# A nanobody against a bacterial DUF493 domain-containing protein

Target sequence: MKEKPKIDYPCEWSYTIITTDSDGMMKEVENLLGGKEYILTLSKKSSKGKYTSYNLTIMVKDEEERNSYFQGLQSINLIKFLI

Starting nanobody (VHH): QVQLVESGGGSVQAGGSLRLSCAASGKTDDVNIMGWFRQAPGKEREGVAALIRVSGRTYYADSVKGRFTVSLDNAKNTVYLQMNSLKPEDTALYYCAAALSLSTRPLSPSLMDYWGQGTQVTVSA

Here is the predicted structure of the unmutated complex.
Amino acid sequence: MKEKPKIDYPCEWSYTIITTDSDGMMKEVENLLGGKEYILTLSKKSSKGKYTSYNLTIMVKDEEERNSYFQGLQSINLIKFLI
Amino acid sequence: QVQLVESGGGSVQAGGSLRLSCAASGKTDDVNIMGWFRQAPGKEREGVAALIRVSGRTYYADSVKGRFTVSLDNAKNTVYLQMNSLKPEDTALYYCAAALSLSTRPLSPSLMDYWGQGTQVTVSA
């Protein structure tokens, strides 16, 4: 049996993005989310500087939109990890 | 860190033009937004124009659309503000600013991580 999380929509939702190509990732995110309001905030770089972590914050109106953004972000090959 | 140095301010009569420059130095590779803000006496600092480095997309305050153009010379790490058809209400201290974050609202002062010292623009009637 699968139970859905209890989330009150609309709400702000945050994704954690880890990449080795910050400029490329940002361009693909802008292409994916063109026309939507979002903030992509630099969080940290790894100890050796190879990986960079970002927080993407965007308003989601319902679960379908939240999942659509997640799936779109997963399609970006430059994103090494997405949470 | 990033240092920002503005130039090009001055006095001009209404209808005139000025071009501001902002040279960036230091760790500029991490900068994702470069923009121009202004503050008139007794008013809050407001966003004027901004450019997202990776896409080249530009944003303008409604009050300056069609009159001001922001541009970037990547080779010189220099952002420009071409101000045409100037009006007395454009009189302000103009600041260059830079942000490490990317946002679809790049005209917010709170987004900016680095600021220049400002250059005065005075437009007489």

The site on this DUF493 domain-containing protein comprises a helix bearing D23, M26, K27 and E30, a loop from G34 to Y38, and strand residues I39 to L42, K45 and Y54. The binder's CDR2 faces the helix, CDR3 follows the loop and strand, and CDR1 reaches target M26 and K45. Numbering is sequential along each chain and follows no antibody scheme.

All structures and binding changes here are computational predictions, not observations. Each candidate is made from the best design so far, the incumbent, and compared with it. Mutations are always in the binder.

## Between the helix and the strand

The first candidate is I52K/S101A/P106A. Binder I52 grazes target E30, S101 brushes target L40, T41 and L42, and P106 has no lasting contact. In this mutant, predicted binding is enhanced, and it becomes the incumbent. K52 forms a salt bridge with target E30, and A101 rests against target T41. Binder L102 also reaches target E30 and S103 hydrogen-bonds to the target Y38 backbone, while R105 loses its grip on target E37. The new charge pair plausibly helps, but no mutation is isolated.

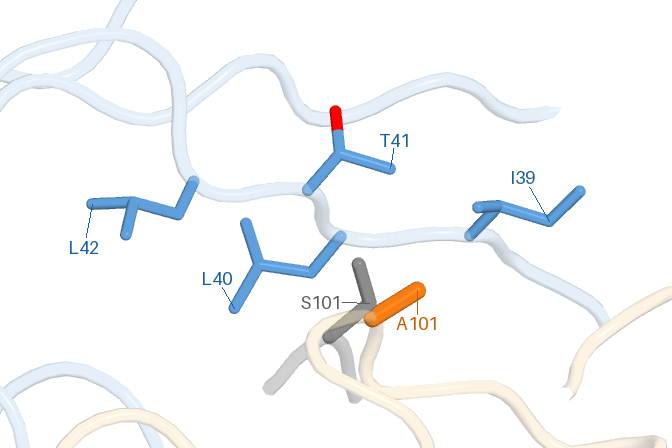
S101A beside target I39, L40, T41 and L42, with the old side chain gray, the new one orange and target residues blue. These views use one predicted model apiece and draw its polar contacts as dashes; the description keeps to bonds found in a majority of the models.

L102W enlarges a leucine that nestles against target M26, E30, Y38 and L40 and shares a backbone hydrogen bond with L40. Carrying it, the binder is expected to attach far less firmly. No reliable bound structure emerges, so crowding by the indole ring is only an inference.

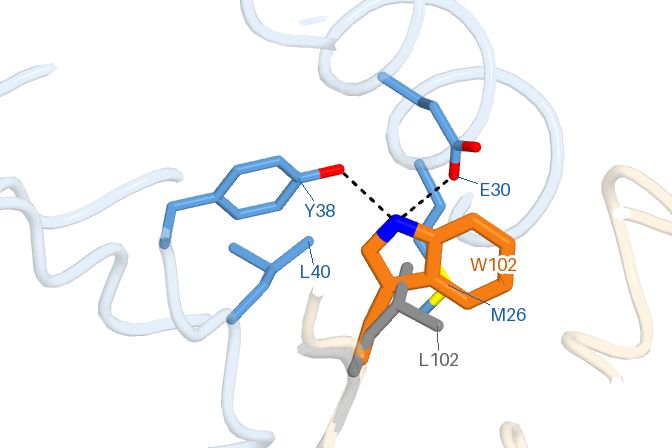
L102W among target M26, E30, Y38 and L40.

D30I/R53N/S103F replaces three polar residues: D30 and R53 form salt bridges with target K45 and D23, respectively, and S103 meets target I39 and the Y38 backbone. This variant is predicted to bind less avidly than the incumbent. Both bridges and the serine's hydrogen bond disappear, though F103 still lies against target I39. These losses may outweigh new contacts from T104 and R105 to the target loop.

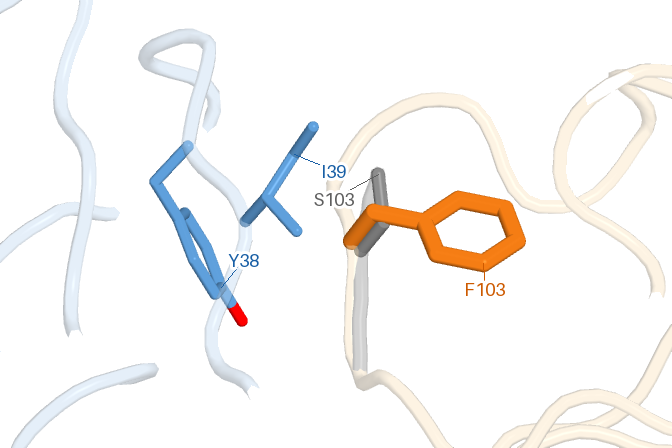
S103F beside target Y38 and I39.

V54G/L102F/S103I alters the valine lying against target D23 and K27, the leucine between helix and strand, and the serine beside target I39. Of the two, incumbent and variant, the better predicted binder is the incumbent. The variant cannot be placed with confidence. Lost valine packing and an oversized ring at 102 are both possible causes.

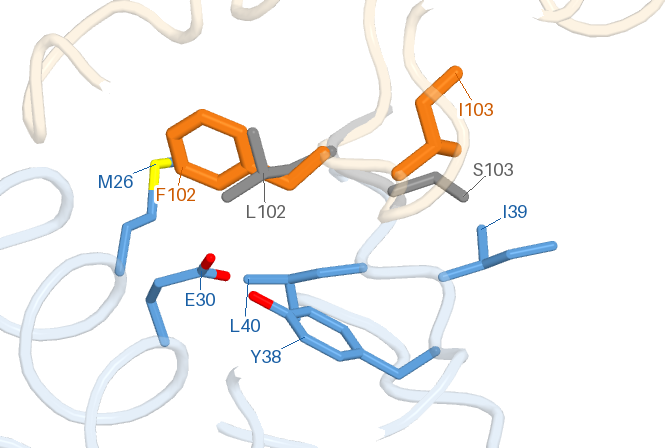
L102F/S103I with target M26, E30, Y38, I39 and L40.

## The helix face and its surroundings

In N32Y/R53K/A106P, the outgoing N32 touches target M26, R53 pairs with target D23, and A106 has no steady partner. The predicted annotation is strongly affinity-reducing. With no dependable model of the complex, this candidate alone cannot show which mutation is responsible.

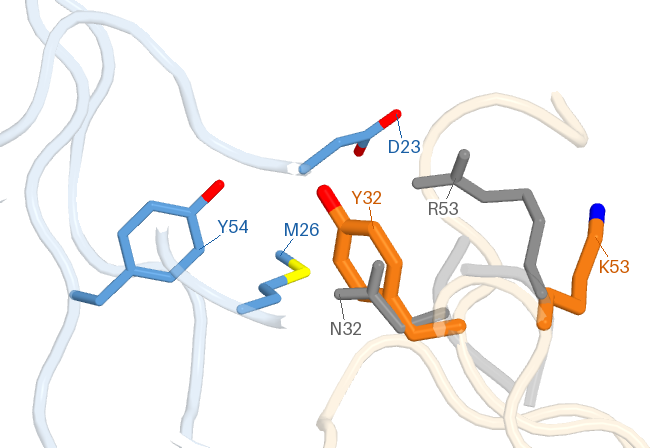
N32Y/R53K near target D23, M26 and Y54.

S55T adds a methyl group to a serine that only skims target E30. Carrying it, the binder is essentially unchanged in modelled binding, and the incumbent stays. T55 lightly touches target K27 and E30, while R105 regains its bridge to target E37 and L102 slips away from E30. Position 55 seems too peripheral for so small a change to matter.

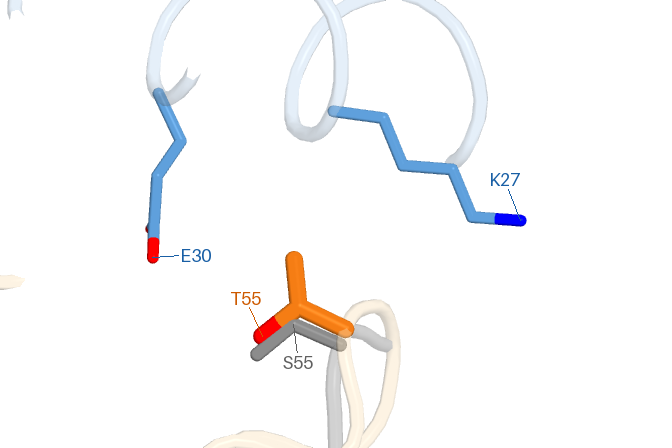
S55T beside target K27 and E30.

N32Y/L100N/M112Y changes the asparagine on target M26 and two residues without persistent contacts. In this mutant, computed binding is preserved, and the incumbent stands. Y32 keeps the M26 contact and hydrogen-bonds to target Y54, N100 grazes target T41 and L42, and Y112 finds no partner. Tyrosine can apparently fit at 32, but this combination brings no net benefit.

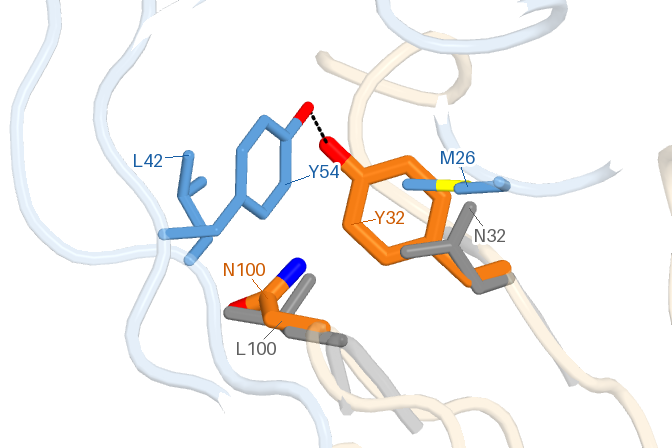
N32Y/L100N with target M26, L42 and Y54.

R53K alone keeps the positive charge of the arginine paired with target D23. Carrying it, the binder is predicted to attach much less firmly, and no trustworthy bound arrangement is found. Arginine's reach and broad hydrogen-bonding head may matter beyond charge, and this mutation could account for the N32Y/R53K/A106P result. The contacts do not explain why the candidate containing R53N suffers less.

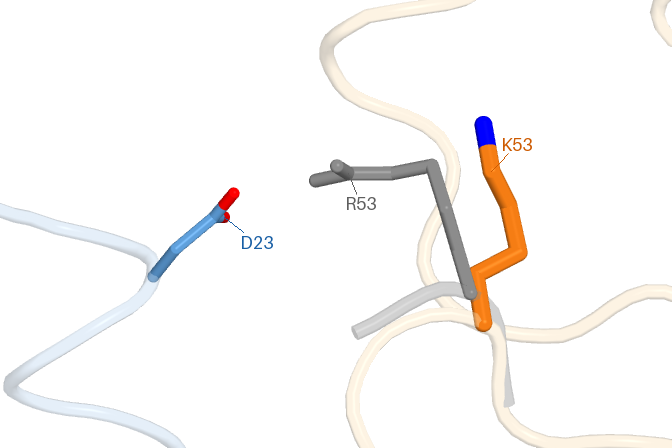
R53K beside target D23.

D30L exchanges the aspartate bridging to target K45 for a hydrocarbon side chain. The variant is expected to bind about as well as the incumbent, which is retained. L30 merely brushes target L42. The bridge thus appears dispensable, perhaps because water competes for these charges, and suspicion for the D30I/R53N/S103F loss shifts toward its other mutations.

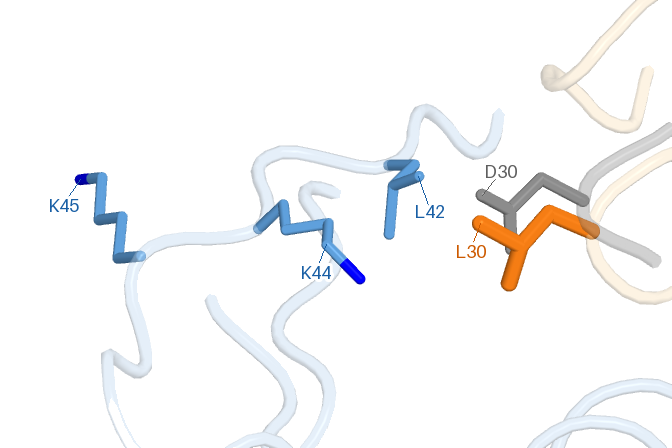
D30L near target L42, K44 and K45.

D30G/T104I/R105G removes that same aspartate, a threonine that lies against target E37 and Y38 and hydrogen-bonds to the Y38 backbone, and an arginine skimming target E37 and I39. Between incumbent and variant, the prediction favors the incumbent by a wide margin. No credible complex is available to inspect. Isoleucine lacks a polar group for the target backbone, and the glycines may loosen the binder's loops.

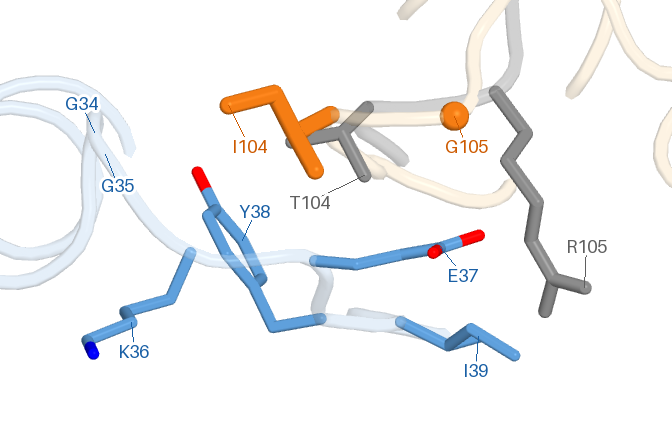
T104I/R105G along target residues G34 to I39.

K52R/S55A/L100N changes the lysine paired with target E30, the serine grazing that glutamate, and a leucine with no stable contact. The computed annotation is strongly affinity-reducing, and the bound geometry is unresolved. Since L100N is tolerated in another combination, a bulkier charge at 52 or the missing hydroxyl at 55 is the likelier cause.

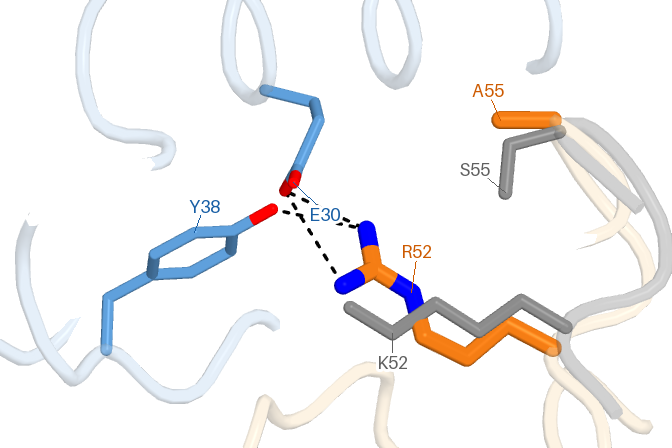
K52R/S55A near target E30 and Y38.

## Around target M26

L102I moves the branch point of the side chain set against target M26, E30, Y38 and L40. With it, the binder is predicted to be about level with the incumbent, which stays. I102 keeps all but the E30 contact, including the backbone bond to target L40. Binder S103 and T104 lose their hydrogen bonds to target Y38, while V54 reaches target M26, and R57 and R105 bridge to target E30 and E37. These shifts may cancel out.

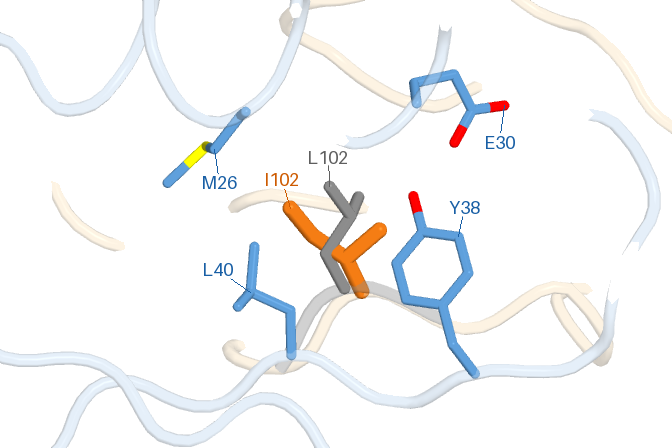
L102I among target M26, E30, Y38 and L40.

N32R puts a long, positive side chain in place of the asparagine touching target M26. In this mutant, predicted binding is enhanced, making it the new incumbent. R32 still lies against the methionine and adds a salt bridge to target D23. Arginine probably suits this spot because its hydrocarbon stem can cover a nonpolar surface while its tip reaches a carboxylate.

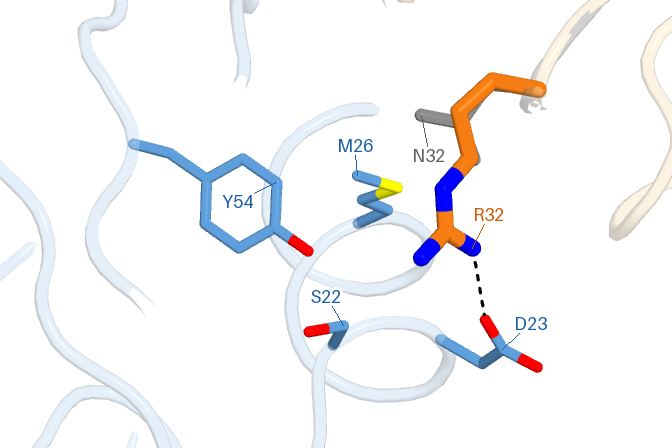
N32R with target S22, D23, M26 and Y54.

## The target loop and its flanking strand and helix

In S55T/T104Q/L111M, the outgoing S55 skims target E30, T104 holds target E37 and Y38 with hydrogen bonds to the Y38 backbone, and L111 has no regular partner. Carrying these mutations, the binder is expected to attach more firmly, and it becomes the incumbent. Q104 keeps the packing but bonds instead to the backbone of target G34 and K36. M111 and R105 settle against target I39, and T55 stays marginal. V54 gains target M26, while L102 loses target E30 and S103 its hydrogen bond. Glutamine's reach and better coverage of I39 may both contribute.

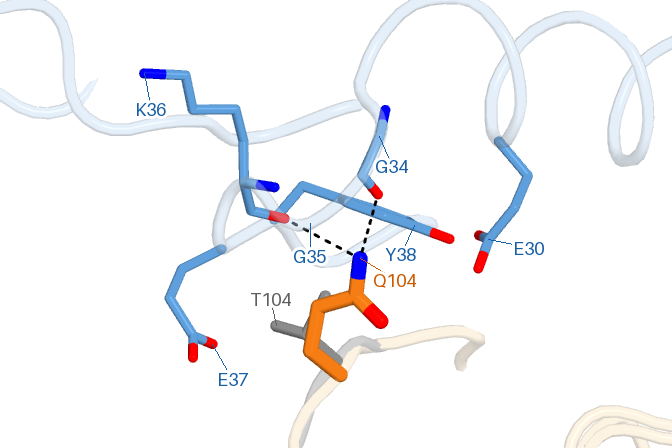
T104Q beside target E30 and loop residues G34 to Y38.

S103P introduces proline where serine rests on target I39. The variant is predicted to bind far less avidly than the incumbent, and it yields no convincing complex. Proline restricts the backbone and removes an amide hydrogen, which could disturb the neighboring backbone pairing of binder L102 with target L40.

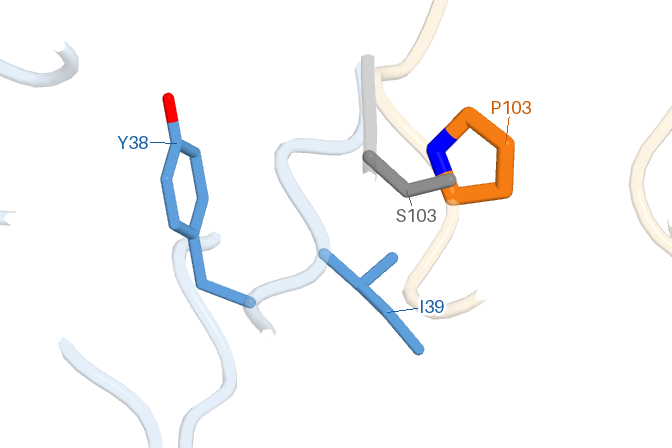
S103P beside target Y38 and I39.

R32K shortens an arginine that, in the incumbent, bridges to target D23, covers M26 and hydrogen-bonds to target Y54. Of the two, the better predicted binder is the incumbent. K32 retains only the M26 contact, suggesting that the polar contacts need arginine's length and guanidinium group as well as its charge.

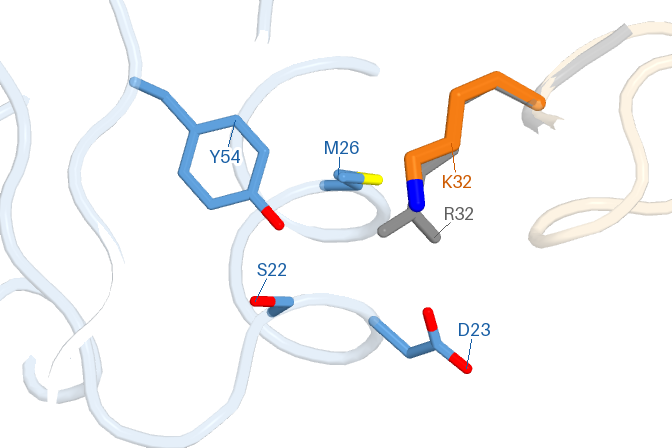
R32K with target S22, D23, M26 and Y54.

Q104R replaces the glutamine that bonds to the backbone of target G34 and K36 and lies against E37 and Y38. Its predicted annotation is strongly affinity-reducing. Yet R104 keeps those contacts, touches target G35, and adds a salt bridge and a hydrogen bond to target E30, the latter through the glutamate's backbone. Binder L102 gains packing against that glutamate as K52 loses it. The contacts do not explain so large a loss, although crowding another positive charge near K52 and R57 might be costly.

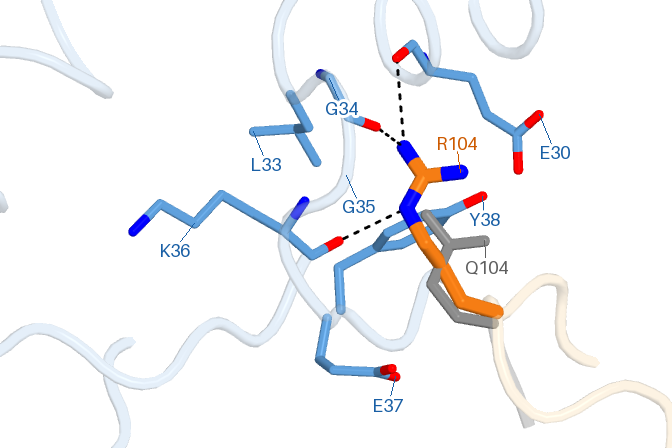
Q104R beside target E30 and residues L33 to Y38.

## What the site asks of a binder

The best design overall carries N32R/I52K/S55T/S101A/T104Q/P106A/L111M. It is predicted to bind far better than the starting nanobody, with moderate confidence in the modelled interface.

Final sequence: QVQLVESGGGSVQAGGSLRLSCAASGKTDDVRIMGWFRQAPGKEREGVAALKRVTGRTYYADSVKGRFTVSLDNAKNTVYLQMNSLKPEDTALYYCAAALALSQRALSPSMMDYWGQGTQVTVSA

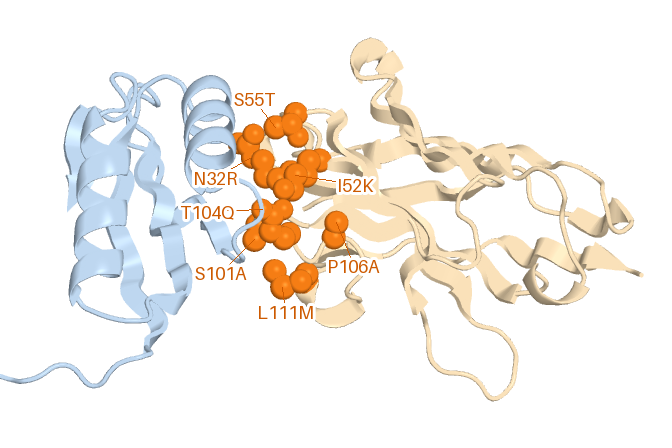
The whole final complex, with the target pale blue, the binder pale orange and side chains that differ from the start as orange spheres.

On the target helix, the predictions favor positive side chains of particular shapes: arginine at binder positions 32 and 53 near target D23, and K52 with R57 at target E30. Position 53 is sensitive, although its early salt bridge is not among the final model's main contacts. V54 supplies nonpolar cover for the helix.

Between helix and strand, they favor a medium aliphatic residue at binder position 102, leucine or isoleucine, with its backbone paired to target L40. Along the loop and strand, the favored combination has a neutral, polar glutamine at 104 reaching the target backbone, with S103, R105 and M111 around target I39. The bridge from binder D30 to target K45 appears optional, and position 55 accepts serine or threonine.

The predictions disfavor lysine at 32 or 53, tryptophan and possibly phenylalanine at 102, proline at 103, and arginine at 104. At this site, neither conserving a charge nor adding contacts guarantees that predicted binding will hold.